Q: The target is a Prevotellaceae helicase: MTQADLVRLYFAKGDVYNSWSYCFNEQCPLAQECAHYLSVTYKKPEQTNGYAIYPDAYHDKKCEHFLQLRLIKMAYGFEKILDELKRKDEGSFRVHMTSYFGSNTSYYRYKLGQTGLVPEQQQYILQWCKGRGYTNMRFDRYTEEVNY

The starting minibinder is: NPGRSRAEQLAELKRRAARAYREFDRLLDEAFERGLSPEEINRRTAPIVRAAFPGADPHLVMLAAQLVRRDNPQFNSATYRRFFRVLDDVLFQ

The two are predicted to dock like this:
Amino acid sequence: MTQADLVRLYFAKGDVYNSWSYCFNEQCPLAQECAHYLSVTYKKPEQTNGYAIYPDAYHDKKCEHFLQLRLIKMAYGFEKILDELKRKDEGSFRVHMTSYFGSNTSYYRYKLGQTGLVPEQQQYILQWCKGRGYTNMRFDRYTEEVNY
Amino acid sequence: NPGRSRAEQLAELKRRAARAYREFDRLLDEAFERGLSPEEINRRTAPIVRAAFPGADPHLVMLAAQLVRRDNPQFNSATYRRFFRVLDDVLFQ
Repeated sequence: MTQADLVRLYFAKGDVYNSWSYCFNEQCPLAQECAHYLSVTYKKPEQTNGYAIYPDAYHDKKCEHFLQLRLIKMAYGFEKILDELKRKDEGSFRVHMTSYFGSNTSYYRYKLGQTGLVPEQQQYILQWCKGRGYTNMRFDRYTEEVNY
Repeated sequence: NPGRSRAEQLAELKRRAARAYREFDRLLDEAFERGLSPEEINRRTAPIVRAAFPGADPHLVMLAAQLVRRDNPQFNSATYRRFFRVLDDVLFQ
């Protein structure tokens, strides 16, 4: 999936912030890999003023505004995992993950899928389960999200 | 401070953004516990942003917050996206 494809998906989802800056510097060596440049295609023609990144931002072979979007596989909720745990493991899972997430409230936000689990958090939970003989565990729901 | 570089200014705003995000995330725990409405959540989160960036250039704040997200891949992307929306709404009204 190209950076242009990711920018297309990002703008189609409508998550773009109001102050998004467009870059019109076609001479920039980074242009074809920069979300700010690639996004110009999605600027509405009637928008004739707004925020822009000026060509001066590129200097010394870099740009502080350079941005690449990523496709991130998010997971939501681990109630299915809990359903698969033997009773002896349920309590230690809860205690361990409450510490990992930092509070009892945060644990329930992640458990119920109110807050998404990033790949690192997913790996941490799955590795804990694997260490106790549980393989092929699945989270409750998955979404691919374009993010920075 | 005429000797303060753009890099130093950006580093300071990144520290402020990270602190503000942690306070925002903690408030979301409270909102979950208390069943707060989206409107009440917005009412409580806007002051966090206003307090963090007095007199700061809004565009530099948004860049700082973007770099903090990049530098902290462990931050929850959904929570950070919501924080970024509050920044945008408060700073660019």

Where do they meet?

A: The binder's first helix lies against the target's Thr105 to Arg109 stretch. Its third and fourth helices reach target loops around Tyr17, Glu64 and Tyr148. All structures and binding effects here come from computed predictions, not laboratory tests.

Q: Binder Ala18, in helix 1, has no stable target contact. How's binding affected by Ala18Glu?

A: It isn't, really, in the prediction, so the starting design remains the current lead. Binder Ser77 gains a hydrogen bond to target Asn147, but the glutamate finds no steady partner.

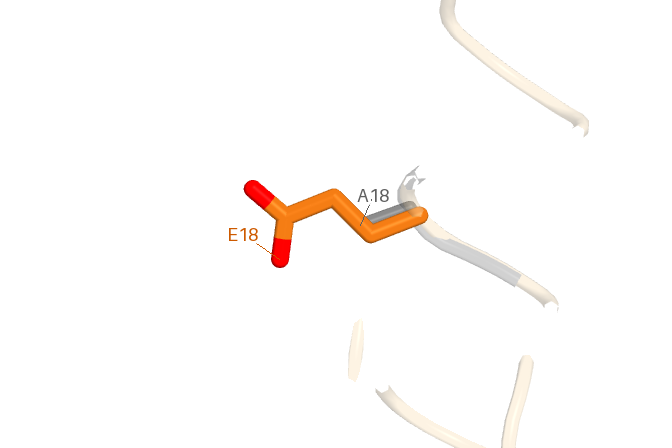
Ala18Glu, old side chain gray and new orange, with no target residue (blue elsewhere) near enough to draw. Here and below, any dashes link polar atoms that lie close in one sampled model; the description keeps to bonds found in a majority of the models.

Q: Binder Arg6 in helix 1 forms a salt bridge with target Glu64, and Phe92 in helix 4 rests against target Ser19 and Tyr51. Is Arg6Glu/Phe92Trp worth it?

A: Probably not; binding is predicted to fall sharply. No reliable docking emerges. Glutamate may repel target Glu64, or tryptophan may be too bulky.

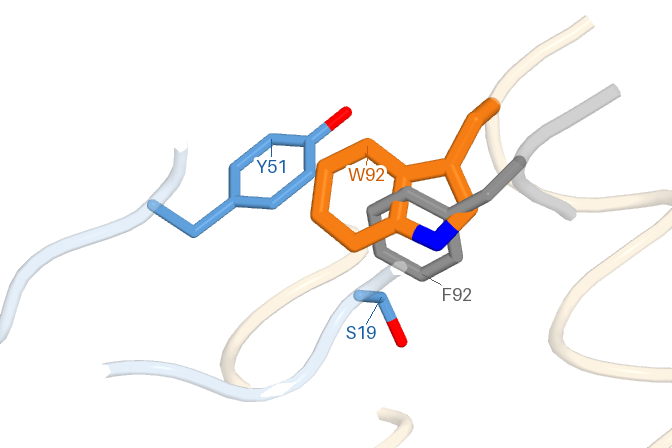
Phe92Trp with target Ser19 and Tyr51.

Q: Binder Phe32 in helix 1 nestles among target Thr105, Tyr108, Arg109 and Gln114, while the binder's loop residue Ser77 grazes target Glu145 and its surroundings. Is Arg6Ile/Phe32Leu/Ser77Asp a gain-of-binding variant?

A: No, a large loss is predicted. The binder's placement becomes uncertain. Lost aromatic packing or repulsion between acids could contribute, but no swap is isolated.

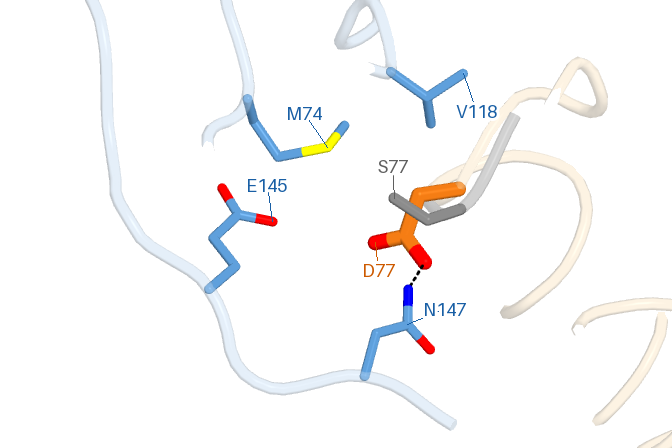
Ser77Asp with target Met74, Val118, Glu145 and Asn147.

Q: In binder helix 4, Ala78 brushes target Tyr76, and Asp88, near Phe92, hydrogen-bonds to target Asn18 and Ser19. How does Ala78Val/Asp88Ser/Phe92Glu affect binding?

A: Hardly at all, as modelled. Valine makes only glancing contact, serine keeps the backbone hydrogen bonds, and glutamate bonds to target Ser19's backbone. This loop seems to accept different polar partners.

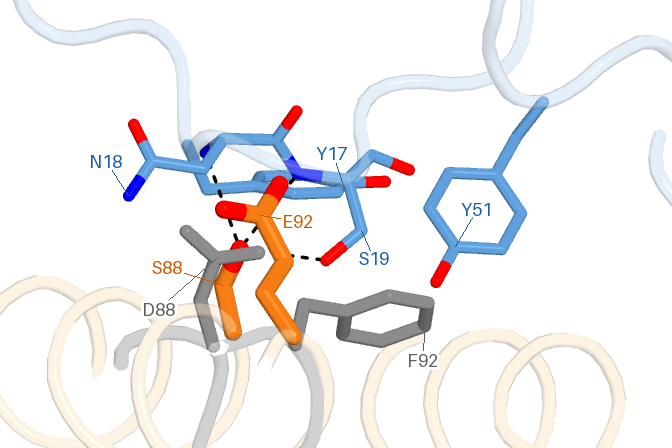
Asp88Ser/Phe92Glu with target Tyr17, Asn18, Ser19 and Tyr51.

Q: Binder Leu28 skims target Arg109, binder Arg69 lies against target Tyr148 near Arg70, and binder Arg85 bonds to the target's backbone at Asp15 and Val16. Is Leu28Asp/Arg69Val/Arg85Thr worthwhile?

A: Not for binding; little change is expected. Aspartate gains a salt bridge to target Arg109 as binder Asp25 loses one. Valine removes a like-charge pairing, but threonine loses contact. These effects may cancel.

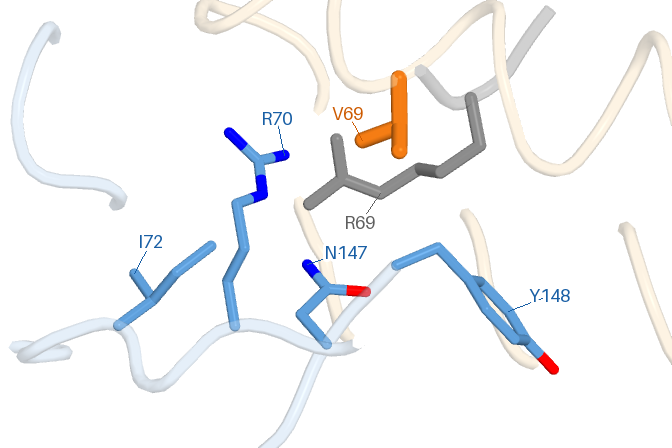
Arg69Val with target Arg70, Ile72, Asn147 and Tyr148.

Q: Binder Leu28 and Thr79 both lightly touch target Arg109, the latter also Thr115. Should Leu28Phe/Thr79Pro count as gaining binding?

A: Yes, it gains predicted binding and becomes the current lead. Phenylalanine presses against target Arg109, and proline, early in helix 4, against target Thr115. Closer packing at either may explain it.

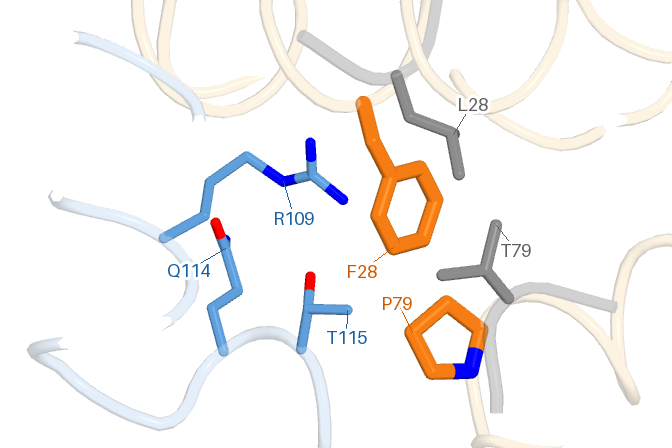
Leu28Phe/Thr79Pro with target Arg109, Gln114 and Thr115.

Q: Binder Arg6 still pairs with target Glu64. How's binding affected by Arg6Thr alone?

A: Very negatively, the prediction says. Threonine touches target Glu64 without a salt bridge, and binder Phe32 loses contact with target Thr105, Tyr108 and Leu112. That distant loosening may matter, though the local contacts don't explain it.

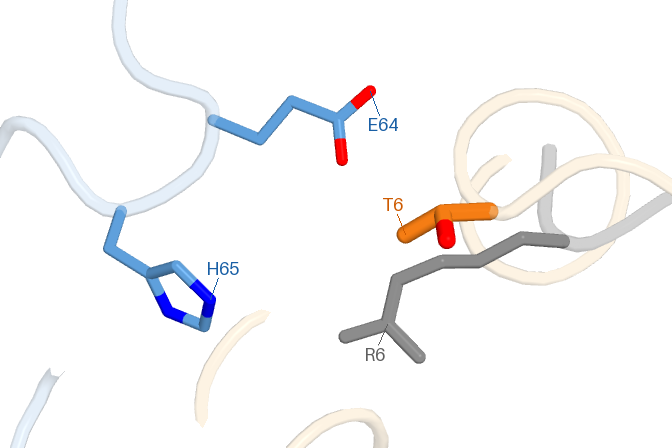
Arg6Thr with target Glu64 and His65.

Q: Binder Asp29 hydrogen-bonds to target Ser103 and Ser106 and pairs with Arg109. Binder Phe32 and Asp88 still meet target Tyr108 and Ser19, respectively. Is Asp29Tyr/Phe32Leu/Asp88Thr worth making?

A: Probably not; predicted binding drops steeply. There is no dependable arrangement to inspect, but disturbing two neighboring helix 1 contacts is a plausible cause.

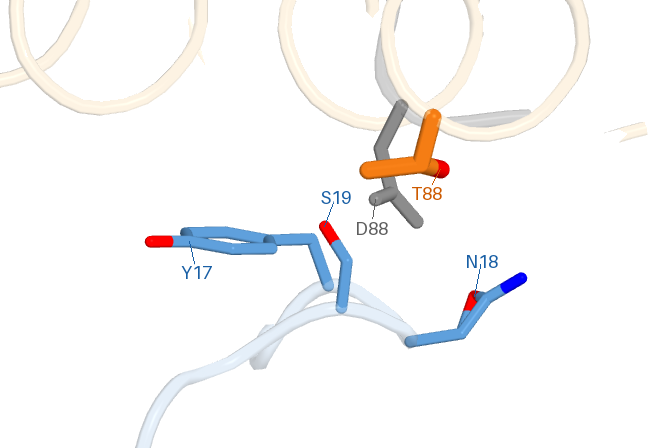
Asp88Thr with target Tyr17, Asn18 and Ser19.

Q: Binder Arg6 meets target Glu64, binder Phe28 meets target Arg109, and binder Leu67 in helix 3 has no steady partner. Is Arg6Gln/Phe28Leu/Leu67Gln a gain-of-binding variant?

A: Yes, a gain is computed, making it the current lead. The restored leucine still lies against target Arg109, and both glutamines just reach target Glu64. These contacts don't explain the gain, but neither the arginine's salt bridge nor the ring at position 28 appears essential.

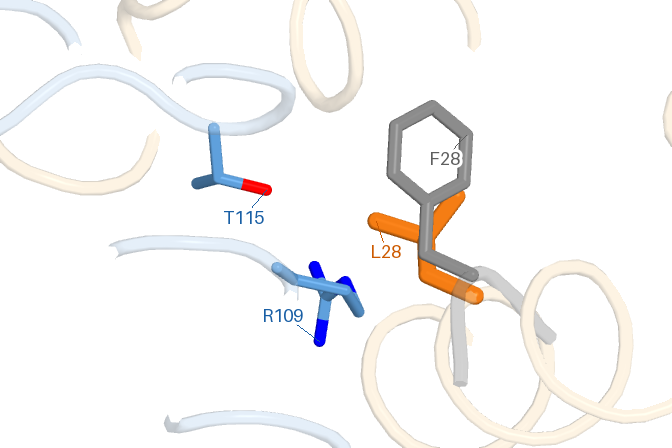
Phe28Leu with target Arg109 and Thr115.

Q: Binder Asn76, in the loop before helix 4, rests on target Asn147. How does Asn76Gln affect binding?

A: Positively, in the prediction, and this becomes the current lead. Glutamine hydrogen-bonds to target Arg70 and touches target Ile72 and Tyr148. Its extra methylene probably supplies the reach.

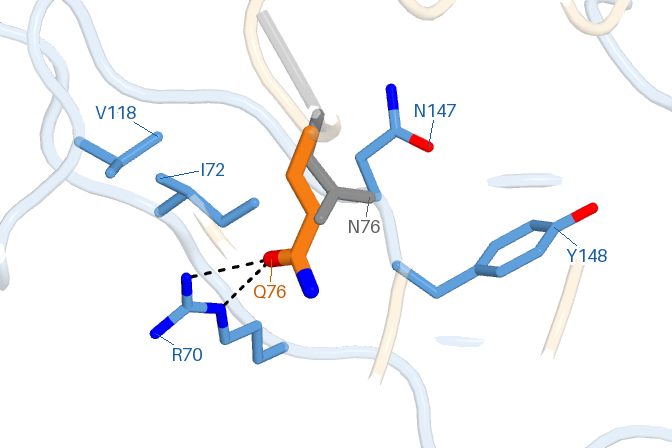
Asn76Gln with target Arg70, Ile72, Asn147 and Tyr148.

Q: Alongside that glutamine, binder Arg69 now bonds to target Asn147 and the Tyr148 backbone, while binder Ala78 grazes target Tyr76. Is Arg69Asn/Gln76Lys/Ala78Leu worth it?

A: Probably not; much weaker binding is expected. Asparagine loses the arginine's hydrogen bonds, and leucine finds no lasting contact. Lysine makes new backbone bonds but puts positive charge beside target Arg70, which may add to the damage.

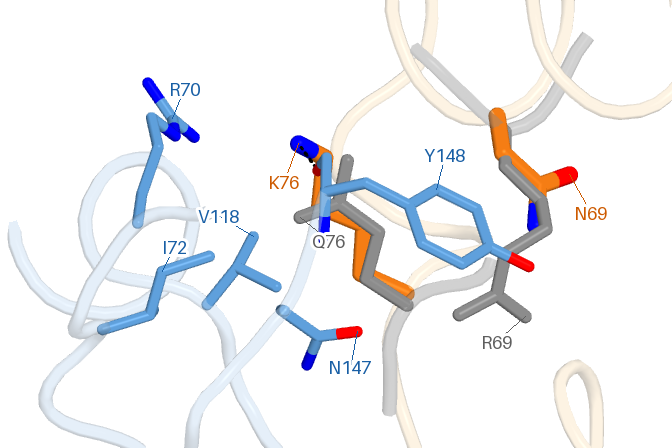
Arg69Asn/Gln76Lys with target Arg70, Ile72, Asn147 and Tyr148.

Q: The binder's loop residue Pro73 touches target Glu120, and its Phe84 in helix 4 sits against target Tyr17 and Tyr148. Does Pro73Leu/Phe84Tyr gain binding?

A: No, it loses predicted binding. Tyrosine keeps both aromatic partners, leucine meets target Val118, and binder Gln76 loses target Arg70 and Ile72. A shifted loop could be responsible, though either swap might cause it.

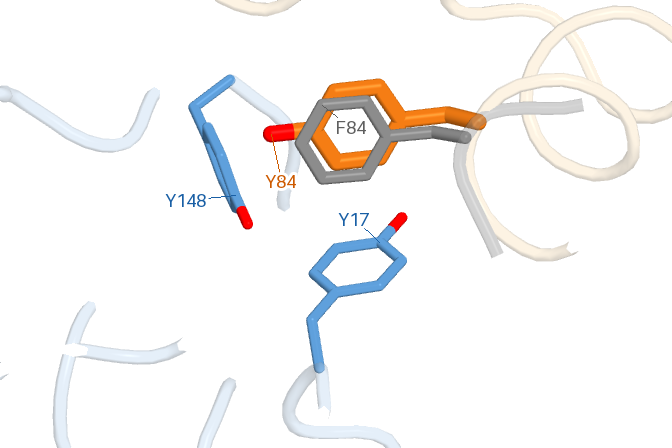
Phe84Tyr with target Tyr17 and Tyr148.

Q: Binder Asp29 still holds target Ser103, Ser106 and Arg109 and touches Thr105. How's binding affected by Asp29Val?

A: Negatively, with a large modelled loss. Only the contact with target Thr105 survives. Valine can provide neither the hydrogen bonds nor the negative charge, which likely explains the drop.

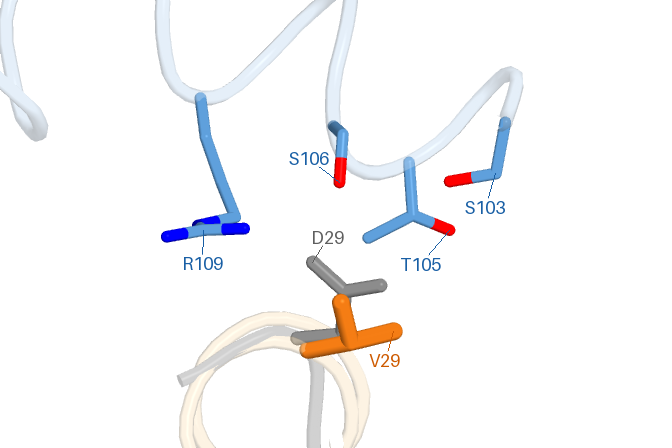
Asp29Val with target Ser103, Thr105, Ser106 and Arg109.

Q: Binder Phe32 sits among target Thr105, Tyr108, Arg109, Leu112 and Gln114. Is Phe32Ile worthwhile?

A: Probably not; binding is predicted to fall a long way. Isoleucine retains only target Arg109. Although hydrophobic, it apparently cannot span the surface that the flat ring covers.

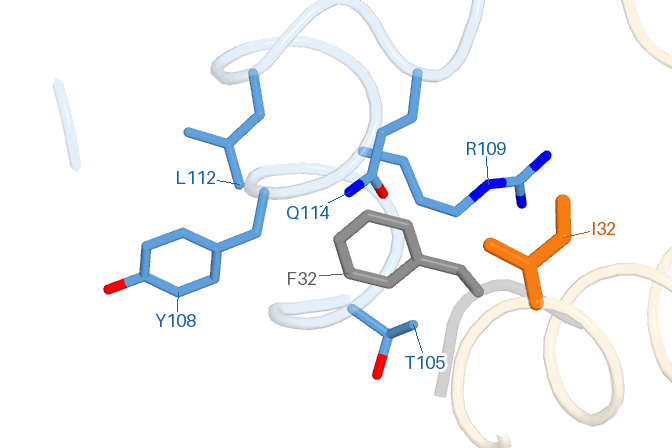
Phe32Ile with target Thr105, Tyr108, Arg109, Leu112 and Gln114.

Q: Binder Asp89 in helix 4 brushes target Asn18. Should Asp89His be considered a gain-of-binding variant?

A: No, it is predicted to be about neutral, so the current lead stays. Binder Arg85 gains a salt bridge to target Asp15, but histidine also only skims target Asn18, suggesting a peripheral position.

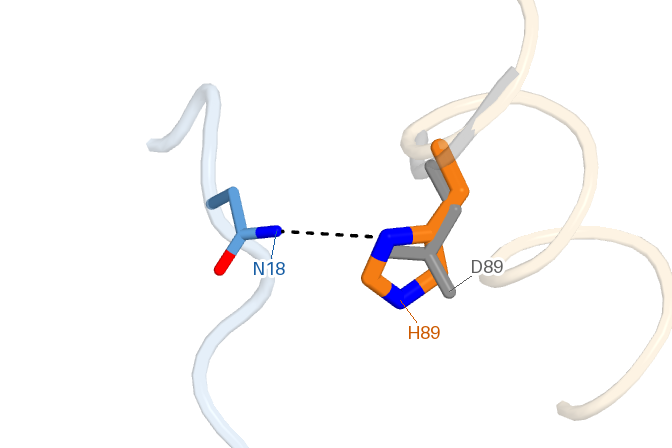
Asp89His with target Asn18.

Q: Which design comes out best?

A: The one carrying Arg6Gln/Leu67Gln/Asn76Gln/Thr79Pro, predicted to bind far better than the start: NPGRSQAEQLAELKRRAARAYREFDRLLDEAFERGLSPEEINRRTAPIVRAAFPGADPHLVMLAAQQVRRDNPQFQSAPYRRFFRVLDDVLFQ

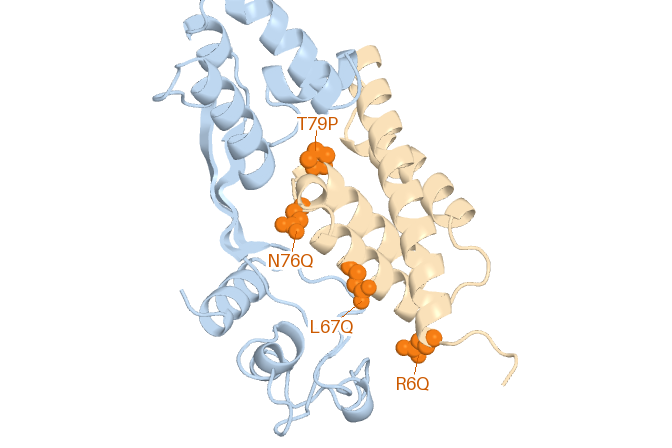
The final complex, target pale blue and binder pale orange, with side chains changed from the start as orange spheres.

Q: What does this target want from a binder?

A: The predictions favor two anchors on binder helix 1: aspartate at 29 for target Ser103, Ser106 and Arg109, and an aromatic ring at 32 for the surface around target Tyr108. They also favor a long, neutral hydrogen-bonding side chain, glutamine, at binder position 76, facing target Arg70. Single swaps support all three.

Binder Pro79, Gln6 and Gln67 are supported only in combinations. Binder Phe84 covers target Tyr17 and Tyr148, while binder position 88 seems to accept either aspartate or serine against the target's backbone. Binder positions 18 and 89 appear to offer little.

The predictions argue against branched aliphatic replacements for either anchor, against threonine at binder position 6 and, less certainly, against lysine at 76 beside target Arg70.